# Substitutions in a nanobody directed at an Acinetobacter alpha/beta hydrolase

The target is an alpha/beta hydrolase from an unclassified Acinetobacter, possibly just one domain of it.

Target sequence: MPWIQKNAPAKVDSKKTVLLGSSLGGLSSAYLALENPNQISHVVPLSGSFWWQNAPTDLPNGMSKIIRDKTSQPKQHWFITANSYESSRNNNELSILETSPIVAADLKSKGHDVHYQSYIGGHSYAVWQVALQDALKHFFVHK

Starting nanobody, numbered sequentially along the chain: QVQLQESGGGLVQPGGSLRLSCAASGTGASFNYAGWYRQAPGKERELVASISSEGGTVYAESVEGRFTISRDNVKNTLYLQMNSLKPEDTAMYYCRDYRTRSWGQGTQVTVSS

Co-folded model of the target and the binder:
Amino acid sequence: MPWIQKNAPAKVDSKKTVLLGSSLGGLSSAYLALENPNQISHVVPLSGSFWWQNAPTDLPNGMSKIIRDKTSQPKQHWFITANSYESSRNNNELSILETSPIVAADLKSKGHDVHYQSYIGGHSYAVWQVALQDALKHFFVHK
Amino acid sequence: QVQLQESGGGLVQPGGSLRLSCAASGTGASFNYAGWYRQAPGKERELVASISSEGGTVYAESVEGRFTISRDNVKNTLYLQMNSLKPEDTAMYYCRDYRTRSWGQGTQVTVSS
């Protein structure tokens, strides 16, 4: 047994880098993950500010443009969340609750492994702590 | 301007099915980025399903496996197939065009024995 294990090809198990953030940090985490797909394998945008940033008139937000323009890239694993009281915006802007599932759908269409989940609550660390625990269990503690 | 009109709601028994439609009219109408939302009395409007321009879909956990969002851009129509309906699905259902940020006026779905 030791001889076989010693001469077997080593399995390189673990370039698992998780990037996470809330609100503007969620937006930044998504952007940085898409710009560094070989370095960042798992992404947790918590209530990401995806409503921020202009987009062409044919797209709902700037993140959708970034995702569309990525034509070939490594598969990443995403846990995207929004909270139930994050449903309002002034004027015609889309809310966090509206834009987060759009970004998730865009990422799915590009072949990413994407989980979207909403939570009851507001824009707060209390909800984000629960969501982060769920994300890490989802990624690393199966099923 | 794009106008949205939902239809297909009604009264149905638990376990039943309904198909909602949302027709878009106006210059350049299409459902490239769209969603269905619902609002029960006294509750916040919540996501039911969304669809992206390349066909990626996302569902609320409470409806995944039972509901299917789809579209026909020749007819400029968004659909929500709702199967295995439960009393908890009772709500006003709205379609949303994310590009124009338009809402429909809603169609009532009531699941009751």
């Amino acid at each position: 047994m030791p001889w076989i294990q010693k001469n077997a090809p080593a399995k390189v198990d673990s370039k698992k880098t998780v990037l996470l953030g809330s609100s503007l940090g969620g937006l930044s985490s998504a952007y940085l993950a898409l710009e560094n797909p070989n370095q960042i394998s798992h992404v947790v945008p918590l209530s990401g500010s995806f409503w921020w940033q202009n987009a062409p008139t044919d797209l709902p937000n700037g993140m959708s443009k970034i995702i569309r323009d990525k034509t070939s890239q490594p598969k990443q694993h995403w846990f995207i969340t929004a909270n139930s009281y994050e449903s309002s915006r002034n004027n015609n802007e889309l809310s966090i609750l509206e834009t987060s599932p759009i970004v998730a759908a865009d990422l799915k269409s590009k072949g990413h492994d994407v989980h979207y989940q909403s939570y009851i609550g507001g824009h707060s660390y209390a909800v984000w702590q629960v969501a982060l625990q769920d994300a890490l269990k989802h990624f690393f503690v199966h099923k | 301007q794009v106008q949205l009109q939902e239809s297909g709601g009604g009264l149905v028994q638990p376990g039943g099915s309904l198909r909602l439609s949302c027709a878009a009219s106006g210059t350049g109408a299409s459902f490239n980025y769209a969603g269905w939302y619902r609002q029960a009395p006294g509750k916040e409007r919540e996501l039911v399903a969304s669809i992206s321009s390349e066909g990626g879909t996302v569902y609320a956990e409470s409806v995944e496996g039972r509901f299917t969002i789809s579209r026909d851009n020749v007819k400029n129509t968004l659909y929500l197939q709702m199967n295995s309906l439960k009393p908890e699905d009772t709500a006003m259902y709205y379609c949303r065009d994310y590009r124009t940020r338009s809402w429909g006026q809603g169609t009532q779905v009531t699941v009751s024995s």

Every complex described here is a computed model, and every binding outcome is a prediction rather than a measurement.

## Trial 1

The binder's CDR2 residue Ser50, which grazes the target's helix at Pro101, Ile102 and Ala105, changes to Asp. Predicted affinity falls sharply, and no reliable pose emerges. A carboxylate against this nonpolar patch would probably lose water without gaining a partner.

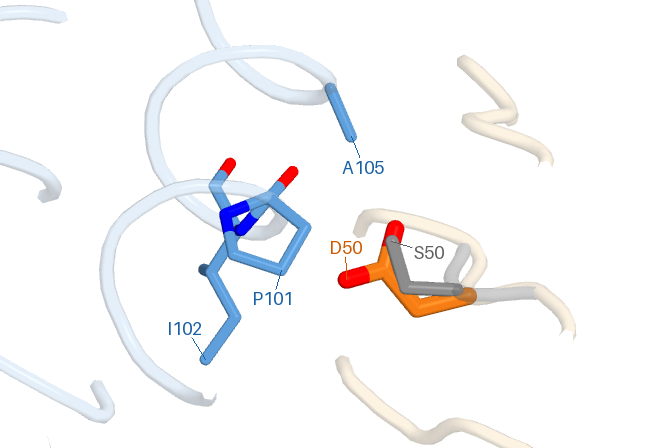
Ser50 to Asp, overlaid on the earlier pose near target Pro101, Ile102 and Ala105, with the old side chain gray, the new one orange and the target blue. The close-ups each come from a single predicted structure, whose polar contacts are dashed; the text follows the consensus of the predictions, so the two can differ.

## Trial 2

This trial pairs Tyr33 to Arg in CDR1 with Ser52 to Gln in CDR2. Tyr33 rests against the target's Leu59, Pro60, Ile102 and Asp106, hydrogen-bonding to the last, while Ser52 lies against Ala105 and Asp106. The modelled interaction gets much weaker, with no dependable pose. Losing the ring or crowding position 52 could each be responsible.

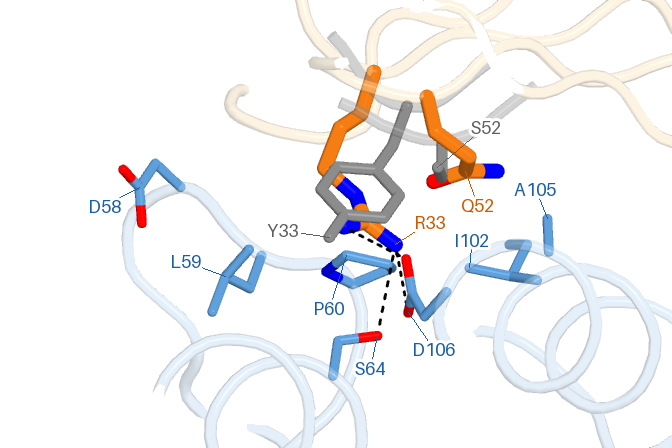
Tyr33 to Arg and Ser52 to Gln, near target Leu59, Pro60, Ile102, Ala105 and Asp106.

## Trial 3

In CDR2, Glu54 changes to Gly and Val58 to Ile. Glu54 only brushes the target's Ser109 and Lys110; Val58 contacts helix residues Pro101, Ala104 and Ala105 and strand residue Tyr116. Predicted affinity rises, and this becomes the current lead.

Ile58 keeps the same partners, Gly54 skims Ser109, and the binder's Ser52 gains a hydrogen bond to the target's Ala105 backbone. The larger Ile may fill its nonpolar site better, though either substitution could account for the gain.

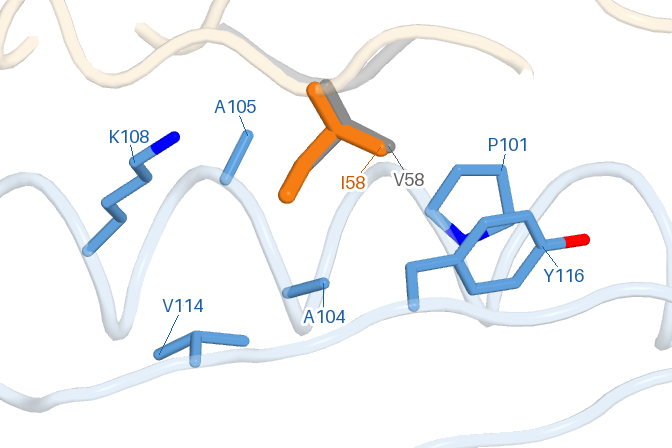
Val58 to Ile, among target Pro101, Ala104, Ala105 and Tyr116.

## Trial 4

The binder's Ser52, which touches the target's Ala105 and Asp106 and bonds to the Ala105 backbone, changes to Phe. The variant is predicted to bind more weakly.

Phe52 loses that bond and lies against Pro101, Ile102 and Ala105. Binder residues Glu44, Leu47 and Ser50 lose contacts with target Tyr85, Tyr116 and Pro101, respectively, suggesting that the bulky ring shifts the nanobody.

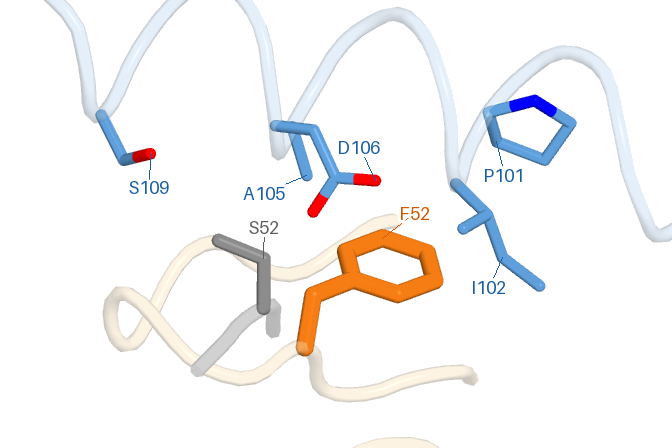
Ser52 to Phe, beside target Pro101, Ile102, Ala105 and Asp106.

## Trial 5

Gly54 to Ser accompanies Arg101 to Tyr in CDR3. Gly54 skims the target's Ser109, while Arg101 bonds to the Pro60 backbone and rests on loop residues Asn92 and Leu94. Predicted affinity decreases steeply. Without a trustworthy pose, contacts cannot explain the drop, although Tyr lacks the charge and flexible reach of Arg.

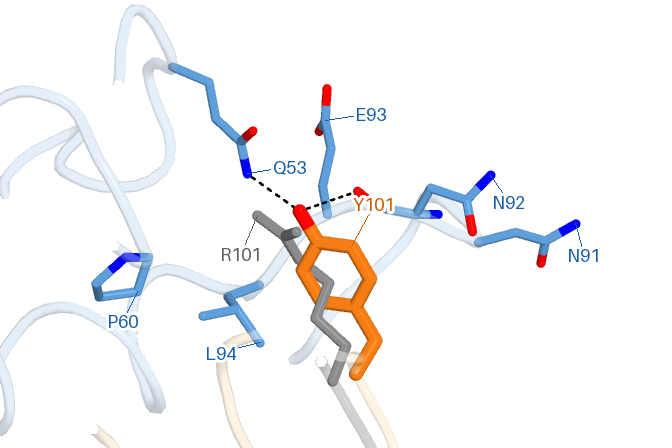
Arg101 to Tyr, near target Pro60, Asn92 and Leu94.

## Trial 6

Ser52 to Phe returns, now with Tyr98 to Met in CDR3. Ser52 sits at the target's Ala105 and Asp106, and Tyr98 contacts Leu94 and Ile102. The pair is computed to be strongly unfavorable and yields no reliable pose. Phe52 alone costs less, so the Tyr98 ring probably supplies packing that Met cannot, at least in this background.

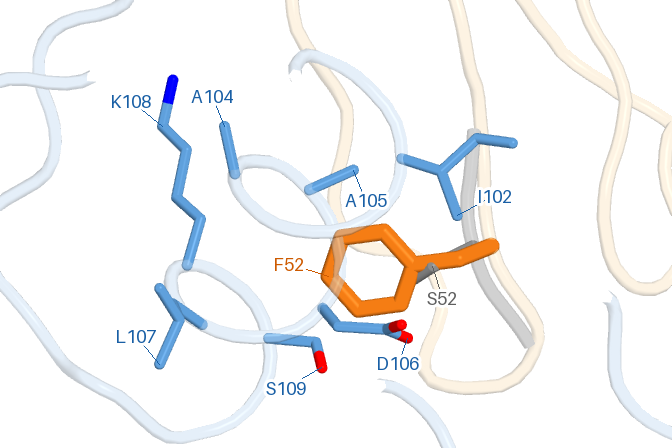
Ser52 to Phe, overlaid on the earlier pose near target Ala105 and Asp106.

## Trial 7

Tyr33 changes to His and Ser52 to Asp; both original residues touch the target's Asp106. The modelled interaction gets far weaker, and the binder's placement is uncertain. His may be too short to reach Asp106, and Asp52 would bring a like charge close to it, but the effects cannot be separated.

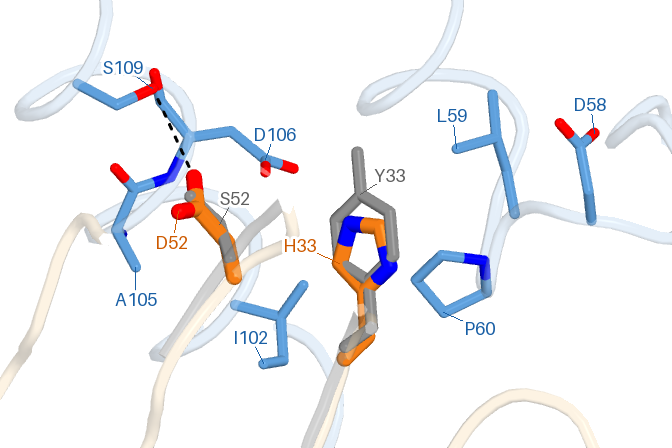
Tyr33 to His and Ser52 to Asp, around target Pro60, Ile102, Ala105 and Asp106.

## Trial 8

The substitution is Ser52 to Ala, removing the hydroxyl from a residue that bonds to the target's Ala105 backbone and touches Asp106. Predicted affinity increases, and Ala52 is carried forward.

Ala52 keeps both neighbors without the hydrogen bond. The binder's Gly56 backbone now bonds to target Ser109, Ile58 reaches Lys108 and Arg101 reaches Glu93, while Glu44 and Ser50 lose their links to Tyr85 and Pro101. A small nonpolar side chain apparently lets CDR2 settle better against the helix.

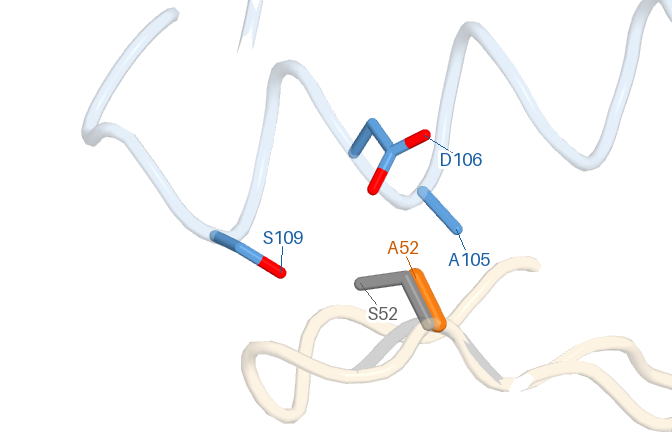
Ser52 to Ala, facing target Ala105, Asp106 and Ser109.

## Trial 9

Tyr33 to Phe is combined with Arg101 to Lys. Tyr33 hydrogen-bonds to the target's Asp106; in the current lead, Arg101 bonds to the Asn92 backbone and touches Glu93 and Leu94. Predicted affinity falls.

Phe33 retains the ring's contacts and Lys101 touches Asn92 and Leu94, but both hydrogen bonds disappear. The binder's Arg96 loses its salt bridge to target Glu98, and Tyr98 leaves Leu94. New bonds from binder Glu61 to Gln117 and from Arg96 to the Asn91 backbone seemingly fail to compensate.

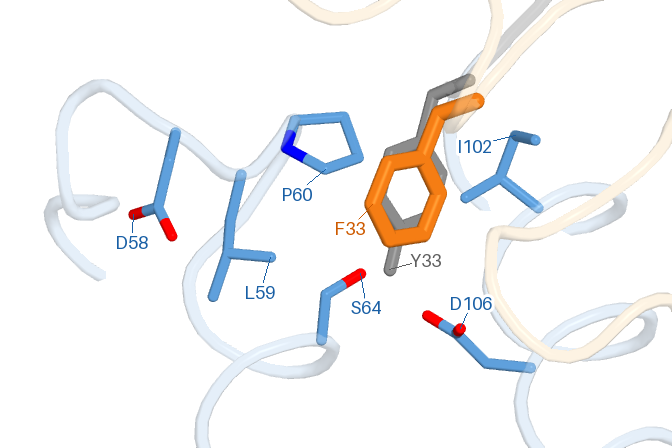
Tyr33 to Phe, among target Leu59, Pro60, Ile102 and Asp106.

## Trial 10

Thr57 in CDR2 and Arg96 in CDR3 both change to Ser. Thr57 bonds through its backbone to the target's Lys108, and Arg96 forms the salt bridge with Glu98. This variant is predicted to bind more weakly.

Ser57 preserves the backbone bond, whereas Ser96 makes no lasting contact. The binder's Arg101 leaves Glu93, although Glu44 and Ser50 regain Tyr85 and Pro101. The missing salt bridge is the likelier cause, though it is not tested alone.

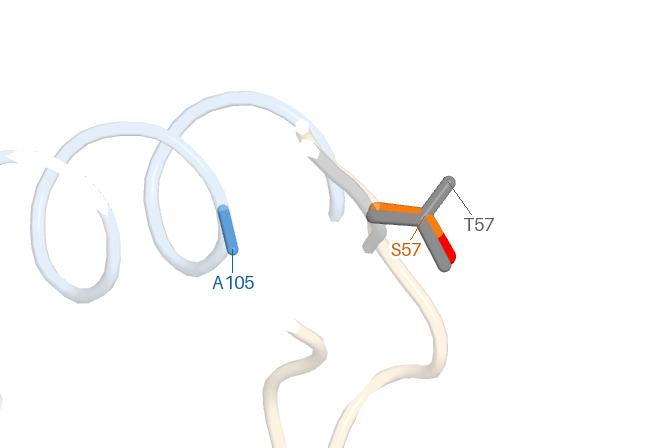
Thr57 to Ser, near target Ala105.

## Trial 11

In CDR1, Asn32 changes to Asp and Ala34 to Gly. Neither original residue has a persistent target contact. The modelled interaction gets stronger, and both substitutions join the current lead.

The new residues also stay clear of the target, while the binder's Arg101 gains packing against Asn92. These contacts do not explain the gain; an indirect effect on the intervening Tyr33 is one possibility.

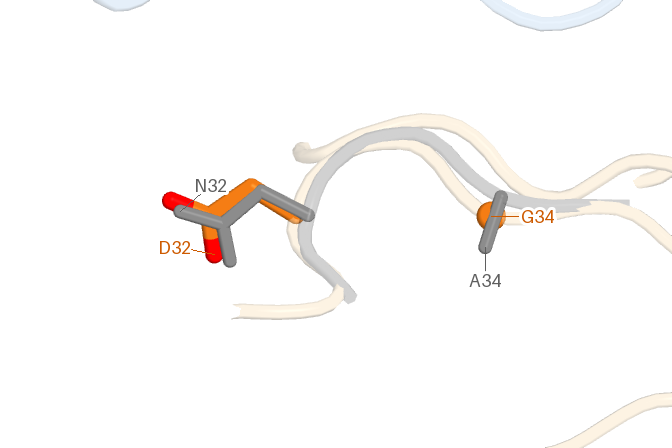
Asn32 to Asp and Ala34 to Gly, with no target residue close enough to draw.

## Trial 12

Tyr33 changes to Val and Ala52 to Gln. Tyr33 spans the target's Leu59, Pro60, Ile102 and Asp106, and Ala52 meets Ala105 and Asp106. Predicted affinity decreases greatly, with no credible pose. Val may leave a gap where the ring sits, while Gln may crowd the helix.

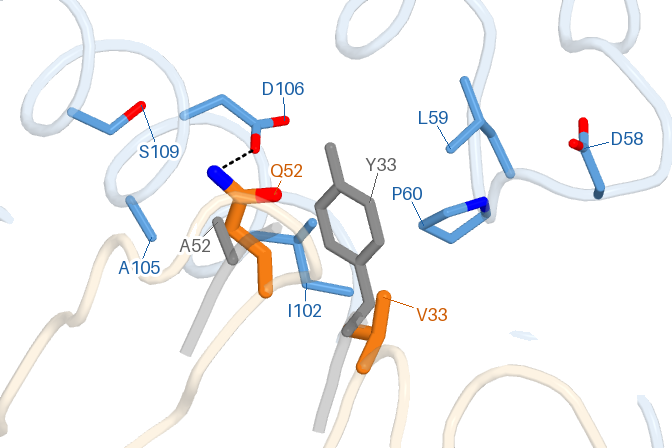
Tyr33 to Val and Ala52 to Gln, near target Leu59, Pro60, Ile102, Ala105 and Asp106.

## Trial 13

The binder's Ala52, seated against target Ala105 and Asp106, changes to Gly. The substitution is computed to be unfavorable.

Gly52 hardly reaches either residue, and the bond from the binder's Gly56 to Ser109 disappears. Together with the Ser and Phe results, this suggests that a methyl group fills the space without crowding it.

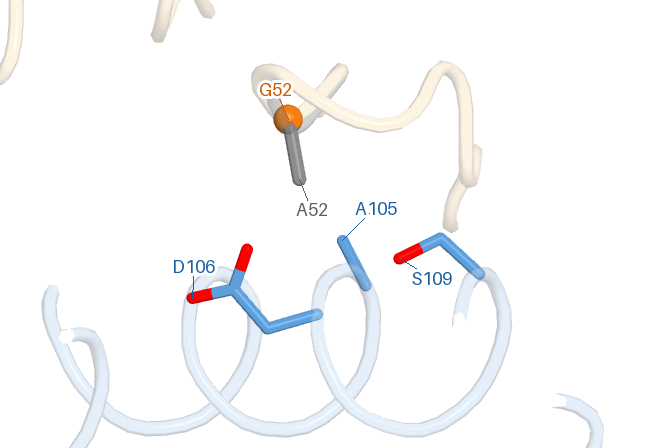
Ala52 to Gly, opposite target Ala105, Asp106 and Ser109.

## Trial 14

Tyr33 to Asn comes with Arg101 to Tyr. Tyr33 links the target's Leu59 and Pro60 loop to helix residues Ile102 and Asp106, while Arg101 touches Leu94 and bonds to the Asn92 backbone. Predicted affinity falls a long way.

Asn33 retains only Pro60. Tyr101 lies along Asn92, Glu93 and Leu94 without the backbone bond. The binder's Trp103 newly touches and bonds to target Asn91, which apparently cannot offset these losses.

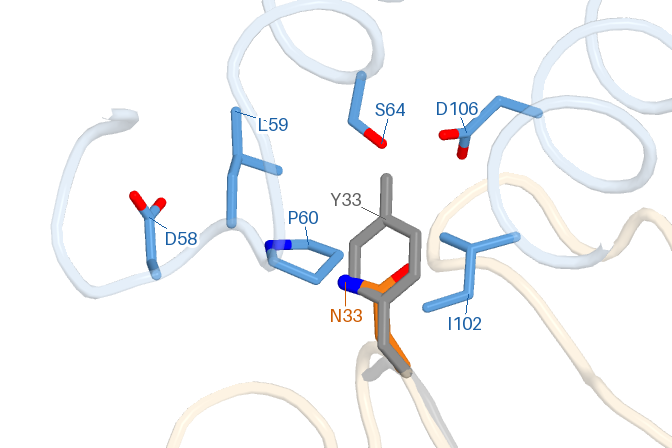
Tyr33 to Asn, near target Leu59, Pro60, Ile102 and Asp106.

## Trial 15

Gly54 changes to Lys and Ile58 to Met. Gly54 grazes the target's Ser109, and Ile58 nestles among Pro101, Ala104, Ala105, Lys108 and Tyr116. The variant is predicted to bind much more weakly.

Lys54 still only grazes Ser109. Met58 gains Val114 but gives up Pro101 and Ala105, so a branched side chain may suit the helix better. Lys54 could also contribute, since target Lys108 and Lys110 are nearby.

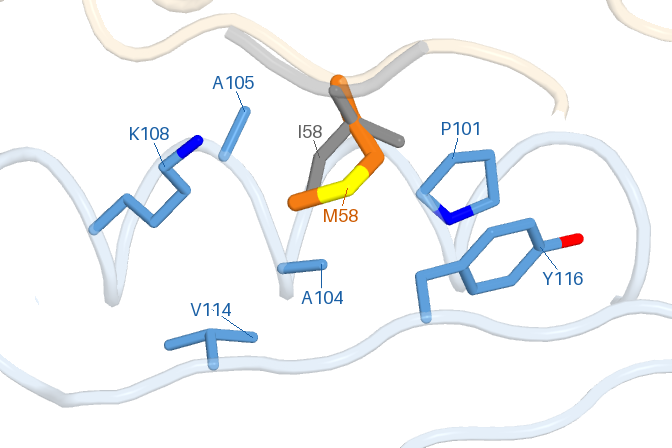
Ile58 to Met, among target Pro101, Ala104, Ala105, Lys108, Val114 and Tyr116.

## Trial 16

Ala52 to Lys is paired with Tyr98 to Trp. Ala52 contacts the target's Ala105 and Asp106, and Tyr98 contacts Leu94 and Ile102. The modelled interaction gets much weaker, leaving no reliable pose. Both replacements are larger, and either could obstruct a close fit.

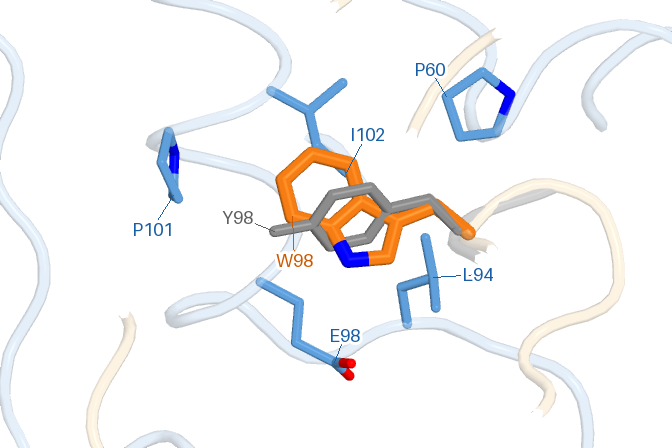
Tyr98 to Trp, overlaid on the earlier pose near target Leu94 and Ile102.

## Trial 17

The binder's Gly56, whose backbone bonds to target Ser109, changes to Arg. Predicted affinity decreases sharply, and the pose becomes uncertain. CDR2 may need the flexibility or small size of Gly here, and Arg would also add positive charge near the target's Lys108 and Lys110.

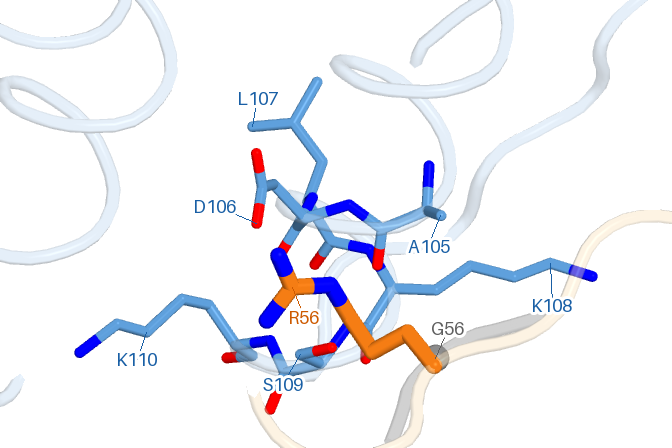
Gly56 to Arg, overlaid on the earlier pose near target Lys108, Ser109 and Lys110.

## What the target wants from a binder

The best design overall comes from trial 11 and carries Asn32 to Asp, Ala34 to Gly, Ser52 to Ala, Glu54 to Gly and Val58 to Ile. It has a confidently modelled interface and is predicted to bind far more tightly than the starting nanobody.

Final sequence: QVQLQESGGGLVQPGGSLRLSCAASGTGASFDYGGWYRQAPGKERELVASIASGGGTIYAESVEGRFTISRDNVKNTLYLQMNSLKPEDTAMYYCRDYRTRSWGQGTQVTVSS

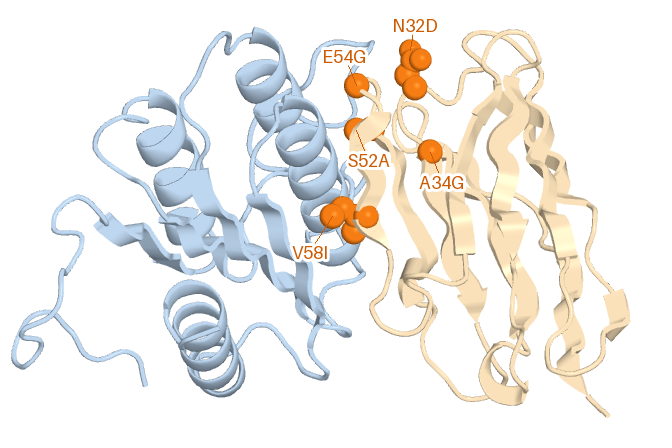
The final complex, with the target pale blue, the binder pale orange and the side chains that differ from the start as orange spheres.

The predictions favor a close, largely nonpolar fit along the target helix from Glu98 to Ser109. Binder position 52 does best with Ala against Ala105 and Asp106, and the branched Ile58 covers the patch from Pro101 to Tyr116, with framework Leu47 also on Pro101. The backbones of binder Gly56 and Thr57 bond to Ser109 and Lys108.

Around this core, the models favor keeping the binder's Tyr33, with its ring between loop and helix and its hydrogen bond to Asp106, and Tyr98 against target Leu94 and Ile102. They also favor Arg96 opposite the target's Glu98 and Arg101 at the Asn92 backbone. These preferences come from paired substitutions and are less certain, and binder Arg99, resting on target Thr57 and Asp58, is untested. Asp32, Gly34 and Gly54 accompany predicted gains with little or no direct contact.

The clearest things to avoid, according to the predictions, are Asp at binder position 50, either a bulky side chain or none at 52, and Arg at 56.